Student: The target is Immunity protein 26 from Verrucomicrobiota: MKPFSKILKVKLLQLGDYVAIPRFDGRYVHARIYKGAVGIFSGRHDEPQALERLLGKTPRKFYYYCSLPGGRYQKDWVFIGRVPFEDAEAMWPPAMSTTDGIYKTKPQVYWKGGFMDVTEEELKGKQPWIVHGFTALQEVVSGTYKDPWKKLRRRPADSPA

The starting minibinder is: MTLQQVIDHKDYVLELMKKGASNDVMEQAYAAAEFAKEQSTDPEIIKVAEEIMKKTSEYIAKN

Tutor: Every structure and binding effect here is a computed prediction, not a measurement.

Student: The first candidate puts lysine in place of the binder's Glu15, alanine in place of Glu34, asparagine in place of Phe35 and tyrosine in place of Ser57. Phe35 rests on target Trp129, Glu15 grazes target Lys151, and the others lack steady contacts. Does it lose predicted affinity?

Tutor: Yes, predicted affinity is lost, and no reliable pose emerges. Removing an aromatic contact may contribute. The start remains the best design so far.

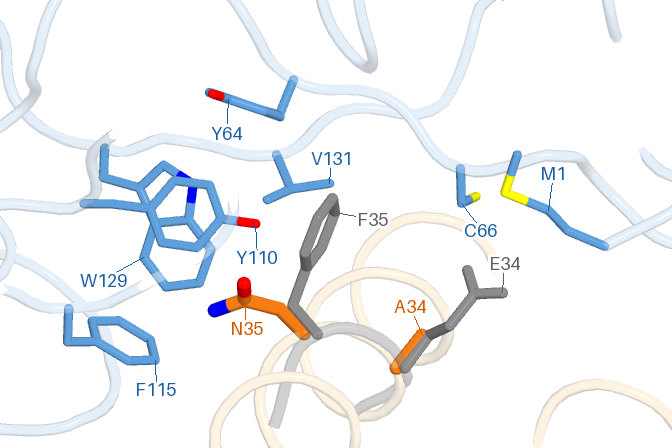
Asparagine in place of Phe35 and alanine in place of Glu34, overlaid on the earlier pose, with old side chains gray, new ones orange and target residues, including Phe115 and Trp129, blue. These views use one predicted model apiece and draw its polar contacts as dashes; the text counts only contacts that most of the models share.

Student: Gln5 touches target Tyr103, Tyr12 hydrogen-bonds to target Pro148's backbone, Gln28 bonds to target His132, Tyr145 and Trp149, and Ala32 grazes target Ile102. Glutamate in place of both Gln5 and Gln28, leucine in place of Tyr12, glutamine in place of Ala32: good idea or bad?

Tutor: Good idea; predicted affinity rises greatly, making this the best design so far. Glu5 forms a salt bridge with target Arg154. Leu12 loses the hydrogen bond but still lies against target Trp149, Lys151 and Leu152. Glu28 trades target Tyr145 for Gly133's backbone, and Gln32 reaches target Ile102 and Trp149. Charge pairing and fuller packing probably help, though no edit can be credited alone.

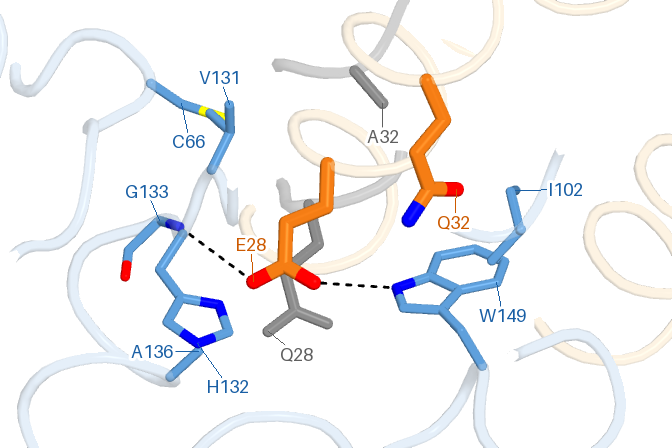
Glutamate in place of Gln28 and glutamine in place of Ala32, near target Ile102, His132 and Trp149.

Student: Building on that, how does modelled binding shift with arginine in place of both His9 and Glu27, isoleucine in place of Leu12 and leucine in place of Glu15? His9 hydrogen-bonds to target Tyr103, Leu12 touches target Trp149, Glu15 pairs with target Lys151, and Glu27 meets target Cys66.

Tutor: It shifts far downward, with no dependable pose. Losing the salt bridge and adding positive charge near a basic target loop could both hurt.

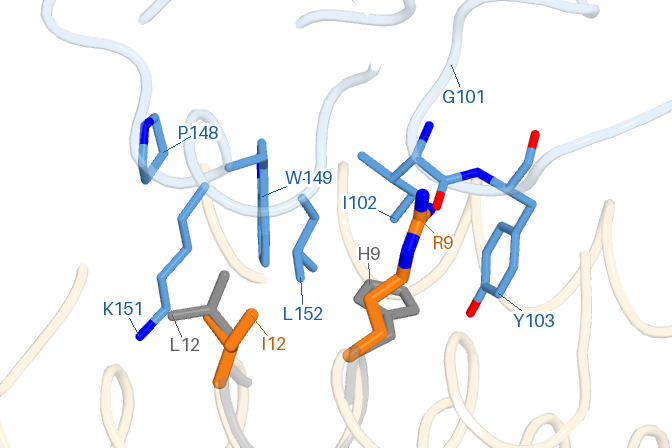
Arginine in place of His9 and isoleucine in place of Leu12, overlaid on the earlier pose near target Tyr103 and Trp149.

Student: Leu16 covers target Pro148 and Trp149, while Asp24 hydrogen-bonds to the backbone of target Phe134 and Thr135. Would valine in place of Leu16 and threonine in place of Asp24 loosen the predicted grip?

Tutor: Yes, severely, leaving the pose uncertain. Aspartate suits the exposed backbone amides where a target helix begins, and threonine probably substitutes poorly; valine also has less reach than leucine.

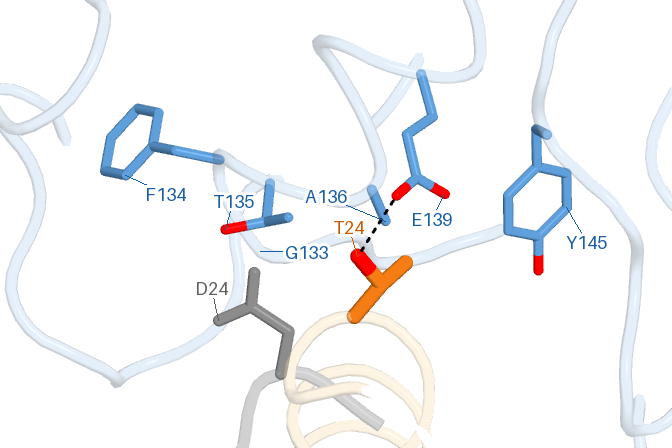
Threonine in place of Asp24, near target Phe134 and Thr135.

Student: Is predicted affinity lost with phenylalanine in place of His9, target Tyr103's partner, and isoleucine in place of Leu16, beside target Pro148?

Tutor: Yes, much of it. Both keep their packing partners, but phenylalanine cannot make histidine's hydrogen bond, and binder Gln32 leaves target Trp149 while gaining a bond to Tyr103. Packing alone may be insufficient at position 9.

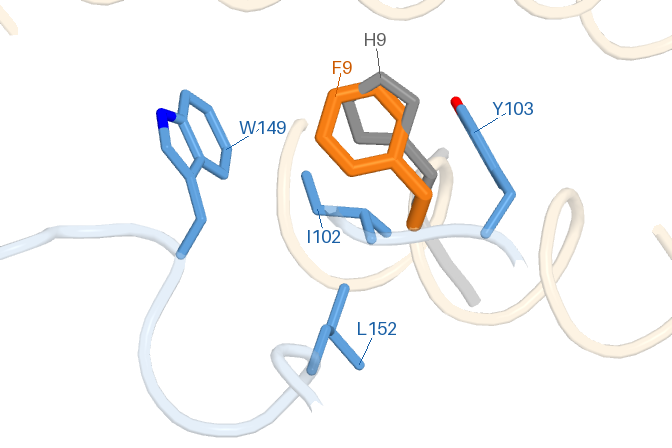
Phenylalanine in place of His9, near target Ile102 and Tyr103.

Student: Valine in place of His9 and tyrosine in place of Glu28, which bond to target Tyr103 and His132 respectively: good idea or bad?

Tutor: Bad idea; computed binding drops steeply. Val9 retains only packing against target Tyr103 and Leu152. Tyr28 touches target Trp149 and bonds to Arg153, apparently poor compensation for glutamate's hydrogen bonds.

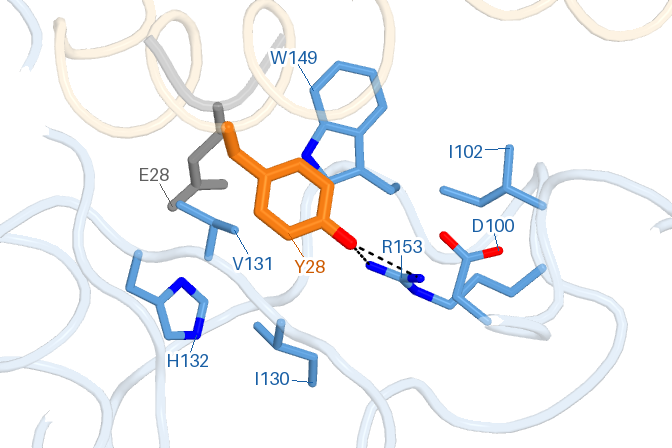
Tyrosine in place of Glu28, near target Trp149 and Arg153.

Student: Met1 bonds to target Lys104's backbone, Val13 and Leu16 touch target Trp149, and Phe35 nestles among target Thr98, Tyr103, Thr105, Phe115 and Trp129. How does binding shift with glutamine in place of both Met1 and Leu16, threonine in place of Val13 and methionine in place of Phe35?

Tutor: The prediction shifts sharply downward. Gln1 loses the backbone bond, Gln16 only brushes target Pro148, and Met35 misses target Thr105. Thr13 keeps its contact, but polar groups probably suit that greasy patch poorly.

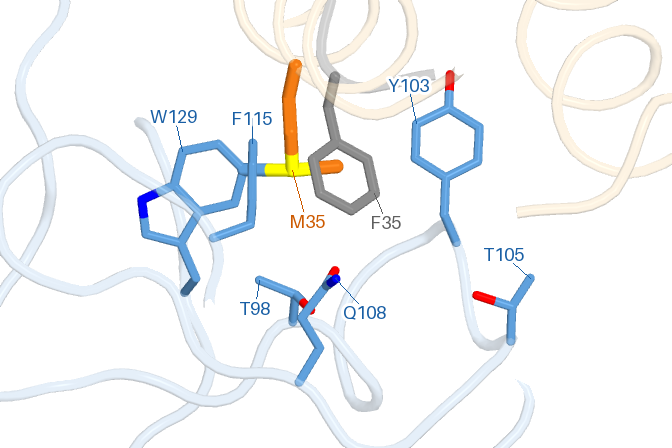
Methionine in place of Phe35, near target Phe115 and Trp129.

Student: Leu16 and Ala29 both touch target Trp149. Would phenylalanine in place of Leu16 and valine in place of Ala29 cost grip?

Tutor: Yes, the modelled grip loosens greatly, and the binder finds no convincing placement. Larger side chains may crowd that tryptophan.

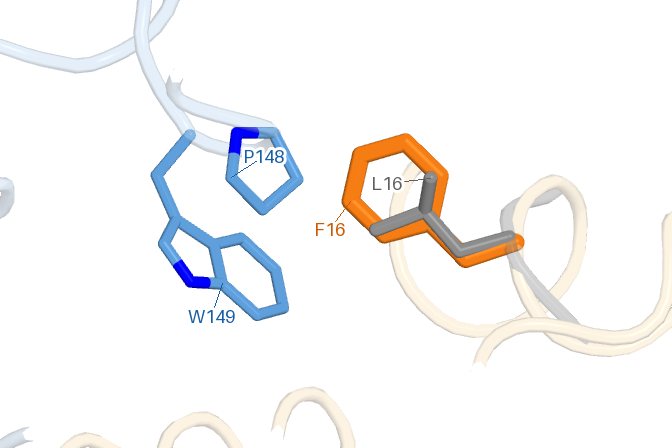
Phenylalanine in place of Leu16, overlaid on the earlier pose near target Pro148 and Trp149.

Student: Phe35 and Glu38 share target Phe115. Does tryptophan in place of Phe35, with isoleucine in place of Glu38, lose affinity?

Tutor: Yes, the predicted loss is large. Trp35 keeps the same neighbours, while Ile38 makes no steady contact. That hardly explains so large a drop.

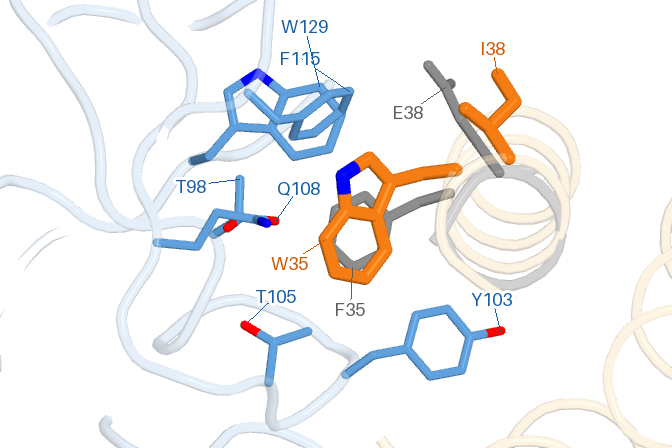
Tryptophan in place of Phe35 and isoleucine in place of Glu38, near target Phe115 and Trp129.

Student: Take phenylalanine in place of Leu12 and isoleucine in place of both Val13 and Leu16, all on target Trp149, plus methionine in place of Phe35, on target Trp129. Good idea or bad?

Tutor: Bad idea; predicted binding plunges. The binder moves, and none of these positions holds a steady contact. Shape seems to matter beyond hydrophobicity.

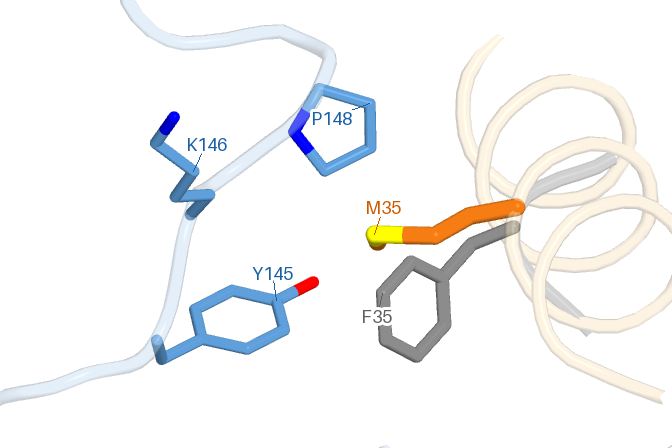
Methionine in place of Phe35, with the old binder overlaid on the new pose near target Tyr145 and Pro148.

Student: Val25 sits against target Pro148 and Trp149, and Ile52 skims target Tyr103. How does binding shift with leucine in place of Val25 and phenylalanine in place of Ile52?

Tutor: Far downward, in the prediction. Their own contacts persist, but binder Leu16 and Glu28 lose packing against target Pro148 and Trp149 respectively. Added bulk may displace these neighbours.

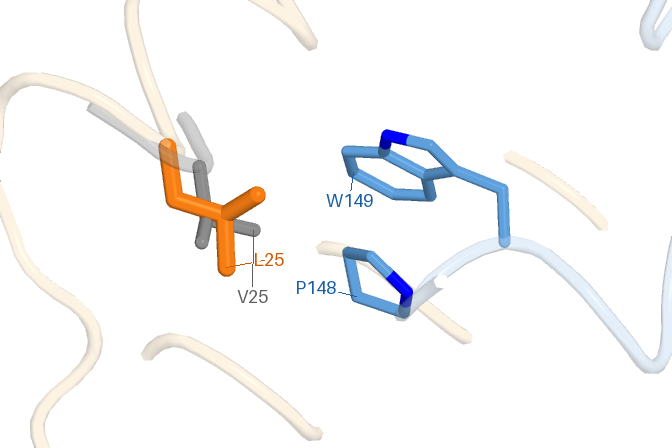
Leucine in place of Val25, near target Pro148 and Trp149.

Student: Val6 touches target Tyr103, and Glu27 touches target Cys66. Would alanine in place of Val6 and asparagine in place of Glu27 cost grip?

Tutor: No, the predicted grip tightens, and this becomes the best design so far. Ala6 only grazes target Tyr103, as Asn27 does target Cys66 and Ser67, so the contacts don't explain the gain.

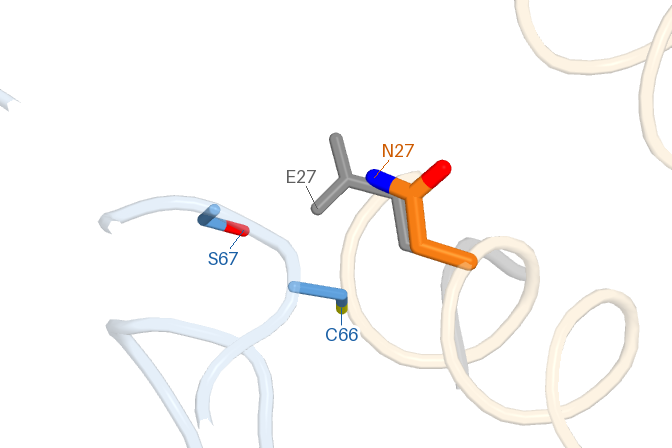
Asparagine in place of Glu27, near target Cys66 and Ser67.

Student: From there, is affinity lost with valine in place of Ala6, lysine in place of both Asn23 and Val25, and methionine in place of Glu38? Ala6 skims target Tyr103, Asn23 has no steady partner, Val25 meets target Pro148 and Trp149, and Glu38 meets target Phe115.

Tutor: Yes, computed affinity falls. Val6 regains its packing, Met38 keeps its contact and Lys23 stays free. Lys25 loses target Trp149 and binder Leu16 loses target Pro148, suggesting that charge disturbs this nonpolar patch.

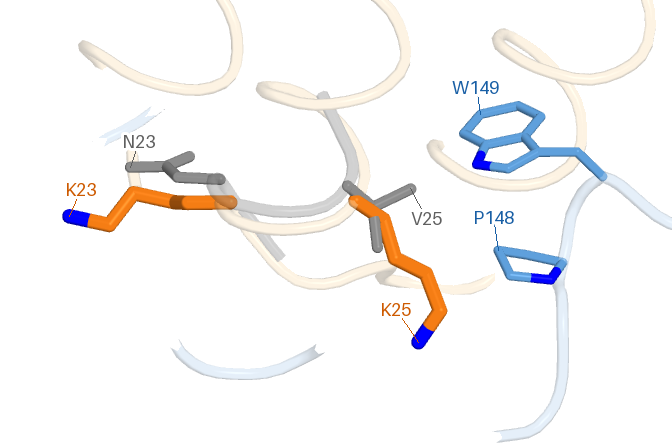
Lysine in place of both Val25 and Asn23, with target Pro148 and Trp149.

Student: Glutamine in place of both His9 and Glu28, hydrogen-bond partners of target Tyr103 and His132: good idea or bad?

Tutor: Bad idea; expected binding drops heavily, without a trustworthy pose. Glutamine can hydrogen-bond too, so histidine's ring or glutamate's charge may matter.

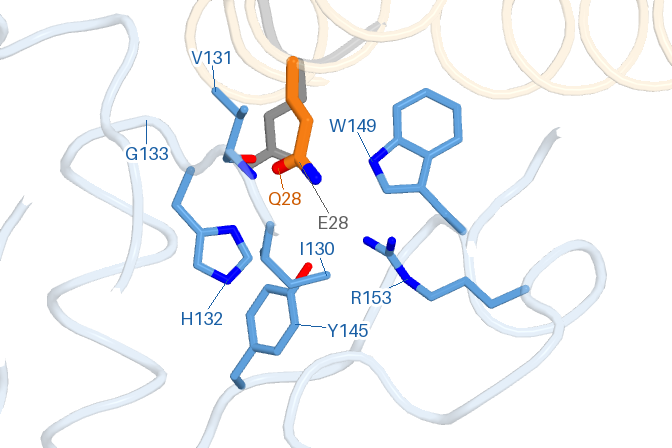
Glutamine in place of Glu28, overlaid on the earlier pose near target His132 and Trp149.

Student: His9 and Phe35 touch target Tyr103, Leu16 touches target Trp149, and Asn27 grazes target Cys66. How does binding shift with leucine in place of both His9 and Phe35, valine in place of Leu16 and methionine in place of Asn27?

Tutor: Predicted binding shifts steeply downward, and the pose is unresolved. Removing both rings plausibly spoils the fit around target Tyr103.

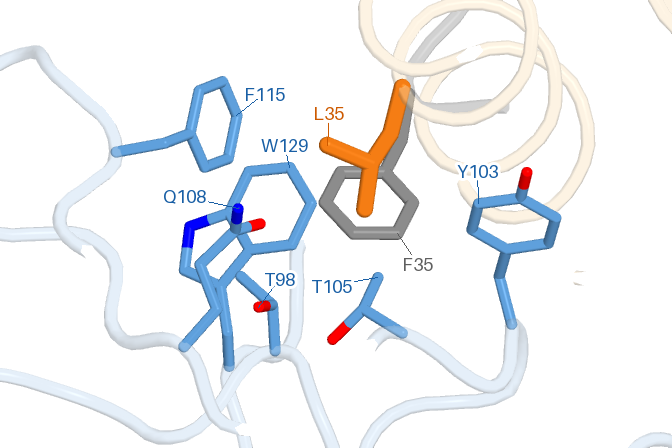
Leucine in place of Phe35, near target Tyr103 and Trp129.

Student: Would grip suffer with proline in place of Met1, glutamate in place of Asn27, glutamine in place of Glu28 and alanine in place of Gln32? Their target contacts include Lys104, Cys66, Gly133 and Ile102, respectively.

Tutor: Yes, the modelled grip loosens greatly. Pro1 and Gln28 lose the backbone bonds to target Lys104 and Gly133, while Glu27 and Ala32 make only glancing contact. Undoing edits from the earlier gains probably contributes.

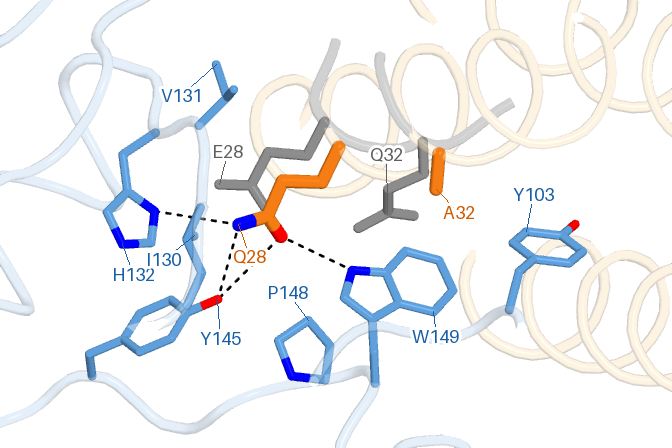
Glutamine in place of Glu28 and alanine in place of Gln32, near target His132 and Trp149.

Student: Ala29 lies against target Trp149, and Gln39 bonds to target Gln108. Is affinity lost with isoleucine in place of Ala29 and tyrosine in place of Gln39?

Tutor: Yes, predicted affinity falls sharply, with no credible pose. As with valine earlier, position 29 may lack room, though neither edit comes alone.

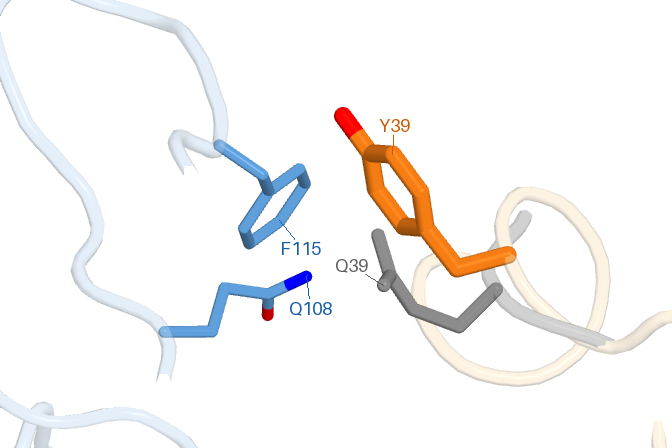
Tyrosine in place of Gln39, overlaid on the earlier pose near target Gln108 and Phe115.

Student: Valine in place of Glu28, which bonds to target His132 and Trp149, and tryptophan in place of Phe35, beside target Trp129: good idea or bad?

Tutor: Bad idea; computed binding drops. Both retain their packing, but valine's side chain cannot hydrogen-bond, which is a likely cost.

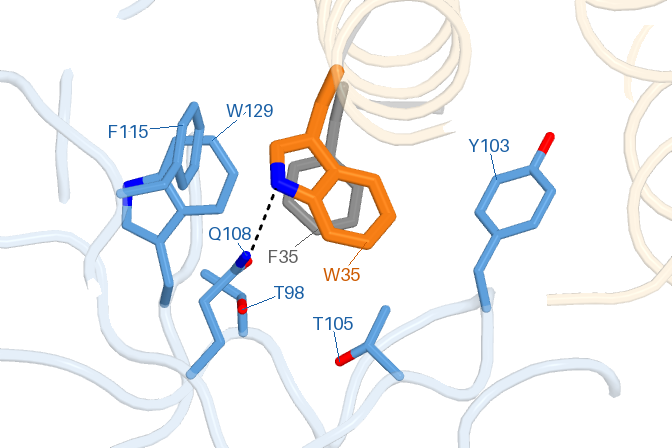
Tryptophan in place of Phe35, near target Phe115 and Trp129.

Student: Glu5 pairs with target Arg154, Glu28 bonds to target His132, and Phe35 and Glu38 touch target Phe115. How does binding shift with alanine in place of Glu5, glutamine in place of both Glu28 and Glu38, and tryptophan in place of Phe35?

Tutor: The prediction shifts far downward. The salt bridge disappears, Gln28 loses target His132 while bonding to Val131's backbone, Trp35 bonds to target Gln108 but leaves Thr98 and Trp129, and Gln38 disengages. Removing acids probably suits this basic site poorly.

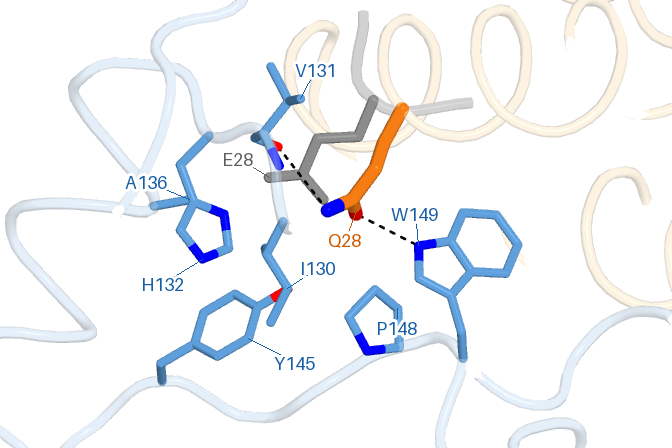
Glutamine in place of Glu28, near target Val131, His132 and Trp149.

Student: Which design is best overall?

Tutor: The one carrying Glu5, Ala6, Leu12, Asn27, Glu28 and Gln32, predicted to bind far better than the start, with a confidently modelled interface: MTLQEAIDHKDLVLELMKKGASNDVMNEAYAQAEFAKEQSTDPEIIKVAEEIMKKTSEYIAKN

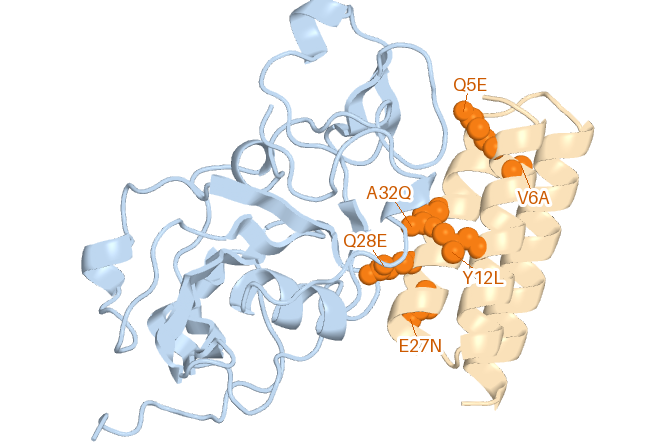
The final complex, with the target pale blue, the binder pale orange and side chains that differ from the start as orange spheres.

Student: What does this target want from a binder?

Tutor: Edits come in groups, so each position's preference is an inference. The predictions favor a snug nonpolar cradle for target Trp149, built from binder Leu12, Val13, Leu16, Val25 and a small Ala29, with Gln32 alongside. Around target Tyr103, they favor binder His9, which both packs and hydrogen-bonds, and Phe35, whose ring also reaches target Phe115 and Trp129.

They also favor acids on the binder: Glu5 and Glu15 opposite target Arg154 and Lys151, Asp24 at the helix starting with target Phe134, and Glu28 bonding to target His132, Gly133 and Trp149. They disfavor adding bulk or polarity to the cradle, replacing the rings at positions 9 and 35, and removing those acids, even for similar-looking side chains.